User: A glutamate on a helix of my target, a histidine phosphatase family protein, hydrogen-bonds to the backbone of a nanobody loop. How does the rest of the interface fit around it?

Target: MQQNTQRLILMRHAKAEPAGSAADEIRPLALKGRRQATAAAGMLNELEIVPDTIWCSTALRTKQTLELVNGKLDNPAPVEFRSELYIARVRDLLTMIQELDGVSTLLIVGHEPVMSATAAYLASEQSDQGAYYQARIGVPTASFMVLESQLPWAQWDGKAVDLQMLARPEVQ

Starting nanobody: QVQLVESGGGLVQPRGSLRLSCAASGFTSGILFESWYRQAPGKEREMVSTILLLIGEKNYSDSVKGRFTISRDNAKNTVYLHMNSLKPEDTAVYYCNAYYDDKQPWGQGTQVTVSS

Backbone model:
Amino acid sequence: MQQNTQRLILMRHAKAEPAGSAADEIRPLALKGRRQATAAAGMLNELEIVPDTIWCSTALRTKQTLELVNGKLDNPAPVEFRSELYIARVRDLLTMIQELDGVSTLLIVGHEPVMSATAAYLASEQSDQGAYYQARIGVPTASFMVLESQLPWAQWDGKAVDLQMLARPEVQ
Amino acid sequence: QVQLVESGGGLVQPRGSLRLSCAASGFTSGILFESWYRQAPGKEREMVSTILLLIGEKNYSDSVKGRFTISRDNAKNTVYLHMNSLKPEDTAVYYCNAYYDDKQPWGQGTQVTVSS
């Protein structure tokens, strides 16, 4: 049992319906996105990733992604909806992460570019190089990046955290 | 197999109220979320409201927020759209939709007409 390991999973919401004339916040998942979210949950189960807490943006597409993911996890976790995540930049997200206390494994369901950019910013030289390169250019919908460190959350900063993998659900 | 049947549409005066129902049948496992969409003549179908059944979140488009309420009767497998303070721009065919077992069934629609 690794009692000092902190784990962060950064997930981009699944594929949404195309942008319409209004109401970005309530843009729902497309059918492909619903399938992606279900597949992502299966991947998390196979990896035995068990979040203590889930943070989710207030956009409908992130809430629907979460509904499908958390509903299919072997071990569902409590959810916090955070409106800050809808517009967060990398520095905003880092501040939120650095203030964590009493959490060992956090899943965040949020948006691009901040999910992949935060992963790339945190990634140490010991990180998986394929995951790092993908995070630098952006990730497909419903992808998630797994970051780990023995550092307390308050010390999570540039190049200090191991980006261990990037997972991509593949669906039609 | 899975069927959704809308009802409760009709002709109503401005500032009036209607309750739409969407009854679901033929499913073998739980429905994860249900939504109301509407389509006015010459316009694209738009999402009006959705309910996420596991986490309990309800969502509304800006155009109906504060006037419409989505709810569900789990025993009857029926979702409702309570529409208050209706406006002529709410005139549309209203469709319900669900996500169930990797499928996205749609109802046939119910017409709501708000007189001008």

Reply: That is target E67, numbering each chain sequentially, and it meets the backbone of L53, L54 and I55 in the binder's CDR2. Nearby, binder F33 rests against target R34, Q64 and L68, while binder E57 and D102 form salt bridges with target K63 and R35, respectively. All structures and binding effects here are model predictions, so experiments might show something different.

User: What does I55L do in CDR2?

Reply: It makes a better predicted binder. Binder I55 lies against target F81. Leucine keeps that contact and the backbone hydrogen bond, and also packs against target L66 and E67. Moving the branch one carbon outward probably fits this largely nonpolar patch better. This design becomes the parent, the basis for further swaps.

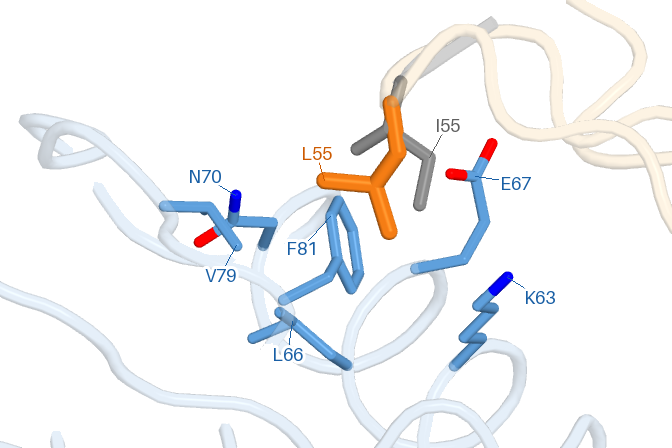
I55L is shown near target L66, E67 and F81, with the old side chain gray, the new one orange and target residues blue. Dashes in these pictures mark polar contacts in a single prediction; the text goes by what most predictions agree on, which may be fewer bonds.

User: What about L52P, in the same loop?

Reply: The design is predicted to bind far more weakly than the parent. Binder L52 lies against target K63 and E67, whereas proline only grazes E67. Binder F33 also loses its contacts with target R34, Q64 and L68. New links appear, a salt bridge from binder E34 to target R34 and a hydrogen bond from binder Y37 to target E17, but they do not compensate. Proline's constrained backbone may shift how the whole nanobody sits.

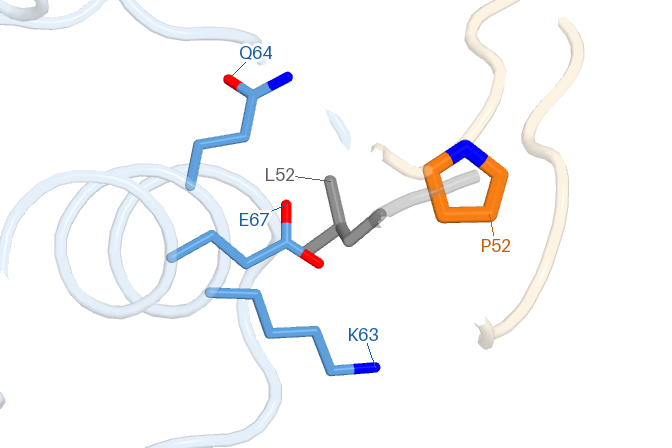
L52P is shown beside target K63, Q64 and E67.

User: And L52I?

Reply: This is a poorer predicted binder. Isoleucine keeps the contact with target E67 but gives up K63, although binder F33 gains target E67 and binder M47 gains target L60. Branching next to the backbone seems less suited to spanning the lysine and glutamate side chains.

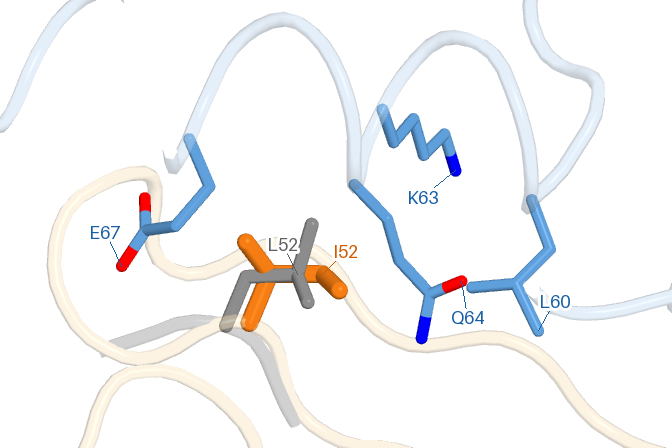
L52I appears with target L60, K63, Q64 and E67.

User: How does L52Q fare?

Reply: Predicted binding is much weaker. The design cannot be placed reliably on the target, so what replaces leucine's contacts is unknown. A polar amide may be a poor substitute against the hydrocarbon stretches of target K63 and E67.

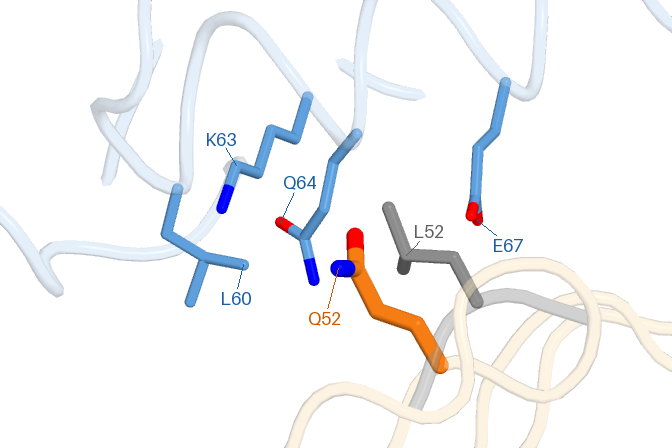
Target L60, K63, Q64 and E67 are drawn around L52Q.

User: What happens with K58T, further along CDR2?

Reply: Predicted binding stays about the same. Lysine and threonine both merely brush target K63, which suggests that this position contributes little. Binder F33 picks up a contact with target E67 without evident benefit, and the parent keeps K58.

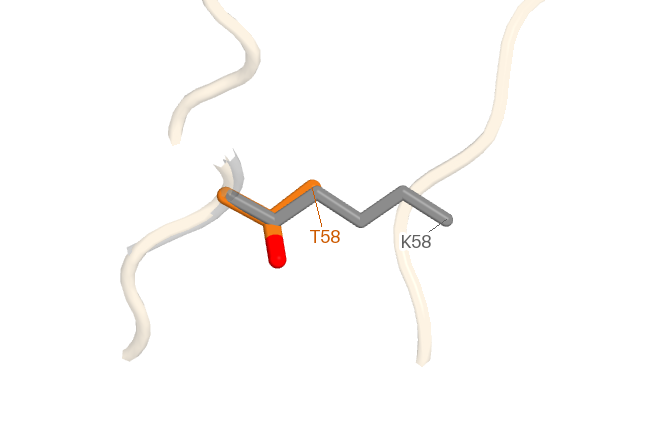
K58T is shown with no target residue close enough to draw.

User: What does L52H give?

Reply: It gives a far poorer predicted binder. No dependable arrangement emerges to compare with leucine's packing on target K63 and E67. Histidine's rigid, polar ring plausibly mismatches this spot in both shape and chemistry. The parent keeps L52.

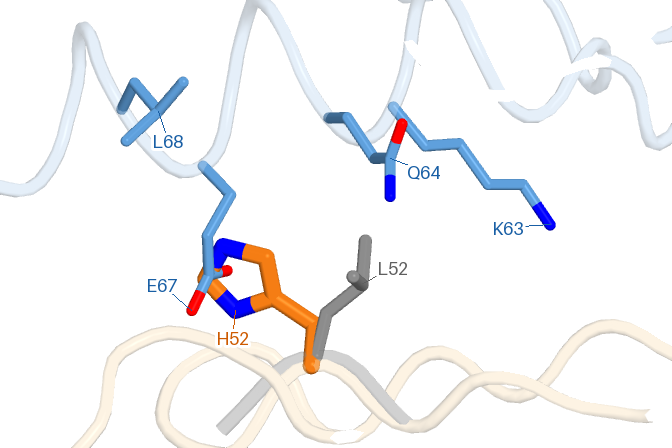
L52H is laid onto the parent's pose beside target K63, Q64, E67 and L68.

User: How about L54S, also in CDR2?

Reply: That design is expected to bind much more weakly. Serine preserves the backbone hydrogen bond to target E67 but loses leucine's packing against that residue. The hydrogen bond alone appears insufficient, and the larger nonpolar side chain may help cover the helix or shape the loop.

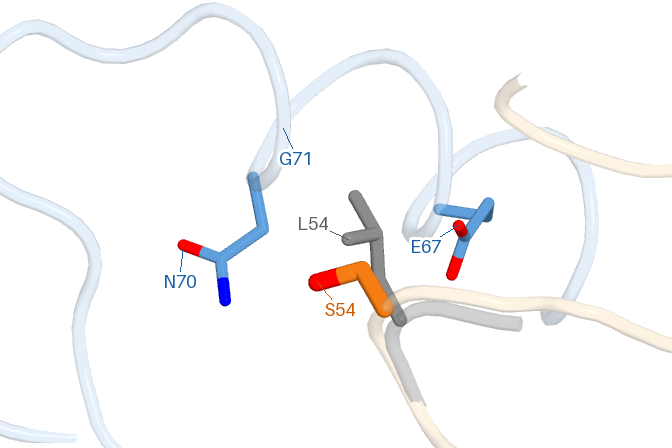
L54S is shown near target E67, N70 and G71.

User: What comes of L55Y?

Reply: It is a poorer predicted binder than the parent. Tyrosine retains target L66 and F81, reaches N70 and V79, and hydrogen-bonds to N70 and the backbone of A77. Binder M47 also gains target L60. However, position 55 loses both its packing on target E67 and its backbone hydrogen bond there. Accommodating the ring may cost more than the added contacts return.

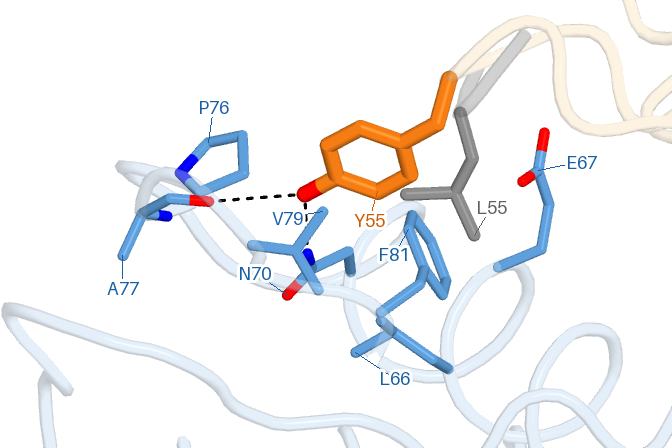
L55Y appears among target L66, E67, N70, A77, V79 and F81.

User: And L55R?

Reply: Modelled binding is far weaker. Leucine sits against target L66, E67 and F81, but the arginine design has no trustworthy placement. Despite the nearby glutamate, a long charged side chain probably suits this mostly nonpolar patch badly. L55 stays.

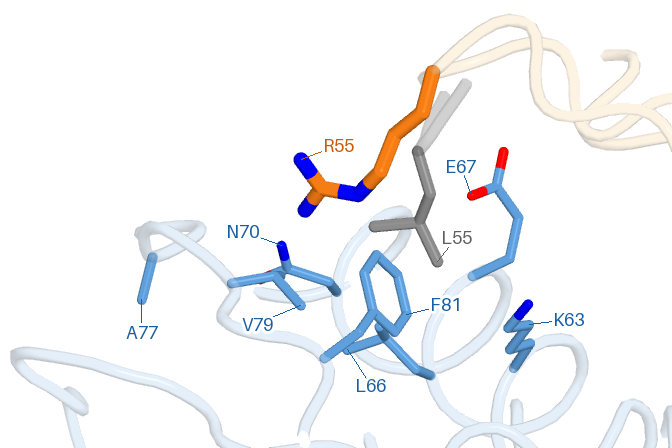
L55R is drawn with target K63, L66, E67, V79 and F81.

User: Over in CDR3, what does Y99K do?

Reply: It makes a much poorer predicted binder. Binder Y99 rests on target R34 and L68, while the lysine design's position is too uncertain to assign contacts. Bringing a positive charge toward target R34 is one possible cause.

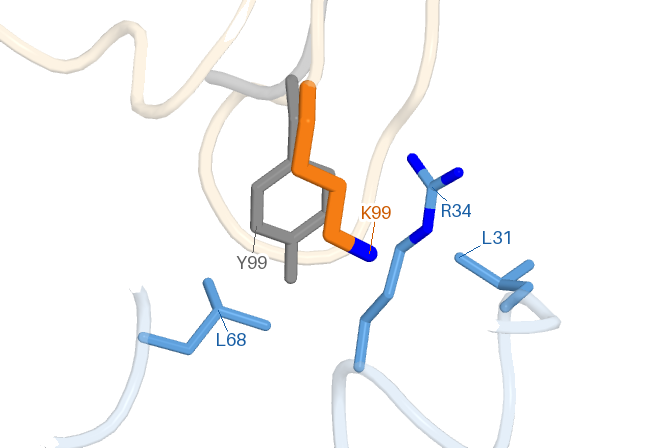
Y99K is overlaid on the parent's pose near target L31, R34 and L68.

User: What about Y99N?

Reply: The design is predicted to bind about as tightly as the parent. Asparagine keeps the contact with target L68 and loses R34, but binder N97 gains a hydrogen bond to that arginine, perhaps compensating. An aromatic ring therefore seems dispensable here. With no clear gain, the parent retains Y99.

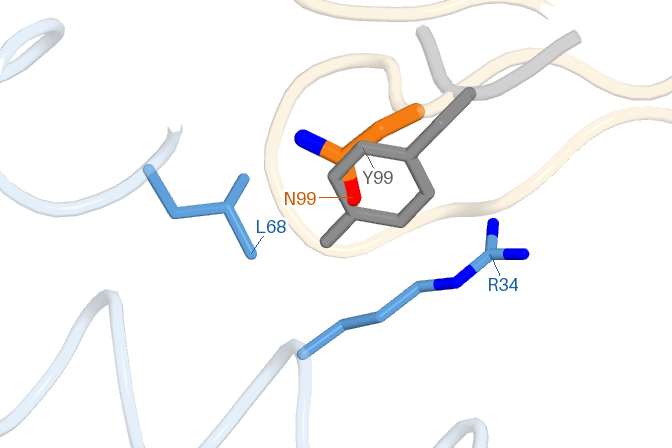
Y99N is shown beside target R34 and L68.

User: How does L32I in CDR1 turn out?

Reply: It is predicted to bind more tightly. In the parent, binder L32 only skims target E67 and L68, whereas isoleucine packs against both. Elsewhere, binder M47 gains target L60, and binder L54 stops packing on target E67. Bulk close to the backbone seems to suit this spot, unlike positions 52 and 55. The swap joins I55L in the new parent.

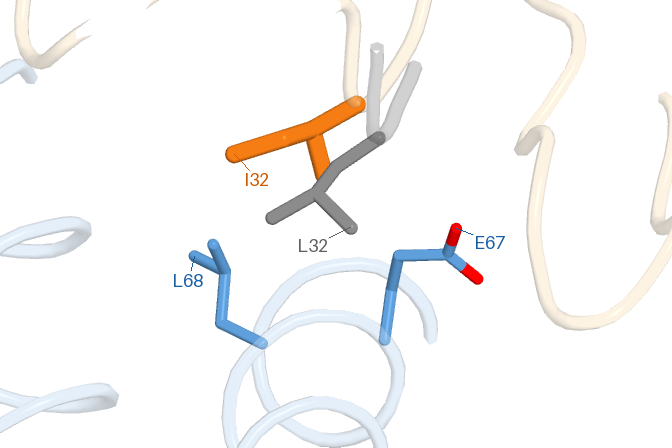
L32I appears next to target E67 and L68.

User: What is the effect of G30R, in that same loop?

Reply: The result is a better predicted binder. Glycine has no consistent contact with the target, while arginine forms a salt bridge with target E67. Its length and positive charge probably let CDR1 engage the acid that CDR2 already holds through its backbone. This design becomes the parent.

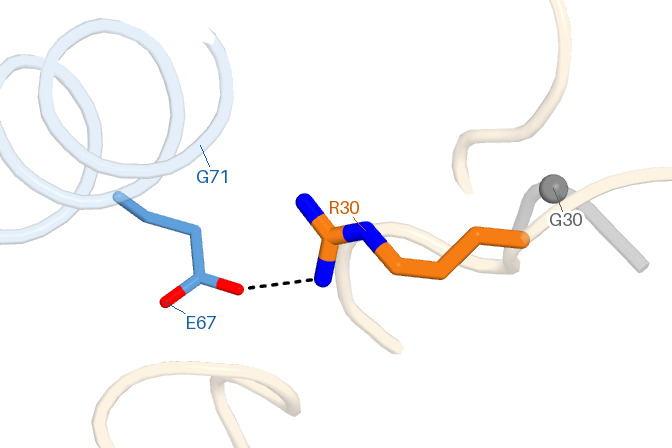
G30R is drawn with target E67 and G71.

User: And Q104W in CDR3?

Reply: Predicted binding weakens. Binder Q104 touches target L31 and R34 and hydrogen-bonds to R34, but tryptophan keeps only the packing on R34. Its ring lacks glutamine's oxygen for accepting a hydrogen bond from arginine, which may explain part of the loss. Q104 stays.

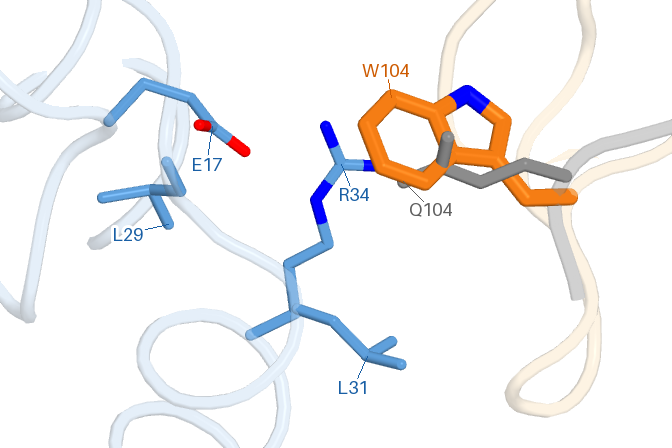
Q104W is shown with target E17, L29, L31 and R34.

User: What does L55M do?

Reply: Predicted binding is essentially unchanged. Methionine keeps leucine's contacts with target L66, E67 and F81, including the backbone hydrogen bond, and adds V79. Binder F33 gains target L68, but binder R30 loses its salt bridge to target E67, and binder I32 loses its packing there. These changes may cancel out, and the parent keeps leucine.

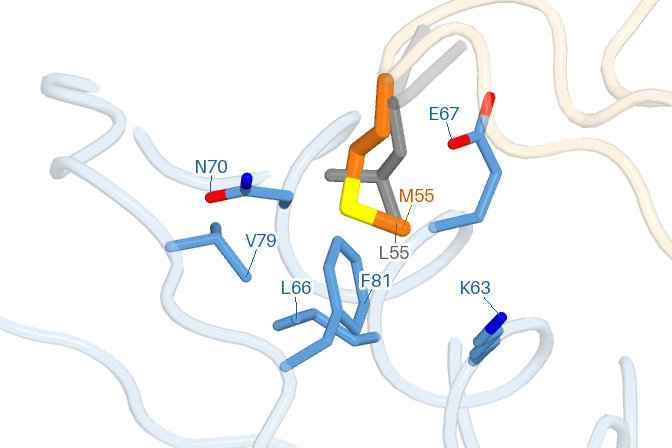
L55M appears among target L66, E67, V79 and F81.

User: Which design is best overall?

Reply: The G30R/L32I/I55L design is best. It is a far better predicted binder than the start, and its interface is modelled with confidence.

Its sequence is: QVQLVESGGGLVQPRGSLRLSCAASGFTSRIIFESWYRQAPGKEREMVSTILLLLGEKNYSDSVKGRFTISRDNAKNTVYLHMNSLKPEDTAVYYCNAYYDDKQPWGQGTQVTVSS

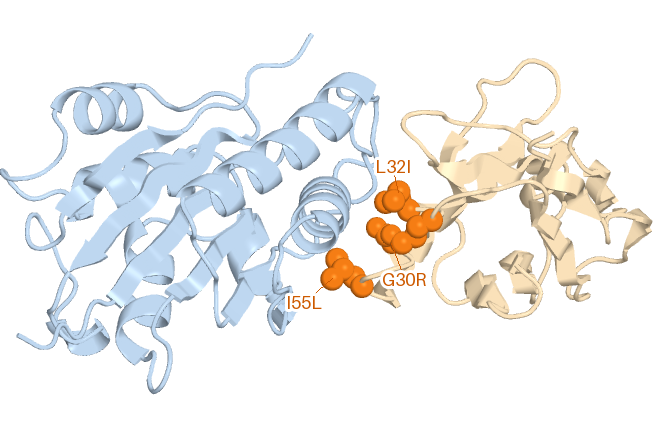
The whole complex shows the target in pale blue and the binder in pale orange, with the G30R/L32I/I55L side chains as orange spheres.

User: So what does this target want from a binder?

Reply: The predictions favor surrounding target E67 with backbone hydrogen bonds from binder positions 53 to 55, a salt bridge from arginine at 30, and nonpolar side chains of well-matched shape. That means isoleucine at 32 against target E67 and L68, leucine at 52 across target K63, Q64 and E67, and leucine or methionine at 55 against target L66 and F81. Leucine is also favored over serine at 54, where it now touches target N70.

Around that center, the predictions favor hydrogen-bonding glutamine at binder 104 and neutral tyrosine or asparagine at 99, both near target R34. Binder F33 packs on target R34 and Q64, and binder M47, T50 and N59 cover target L60. Binder E57, K65 and D102 form salt bridges with target K63, E25 and R35, respectively, though no swap tests these supporting positions.

The predictions argue against proline, isoleucine or polar replacements at binder 52, arginine or tyrosine at 55, lysine at 99 and tryptophan at 104. They favor a close fit around target E67 over extra bulk that sacrifices an existing hydrogen bond.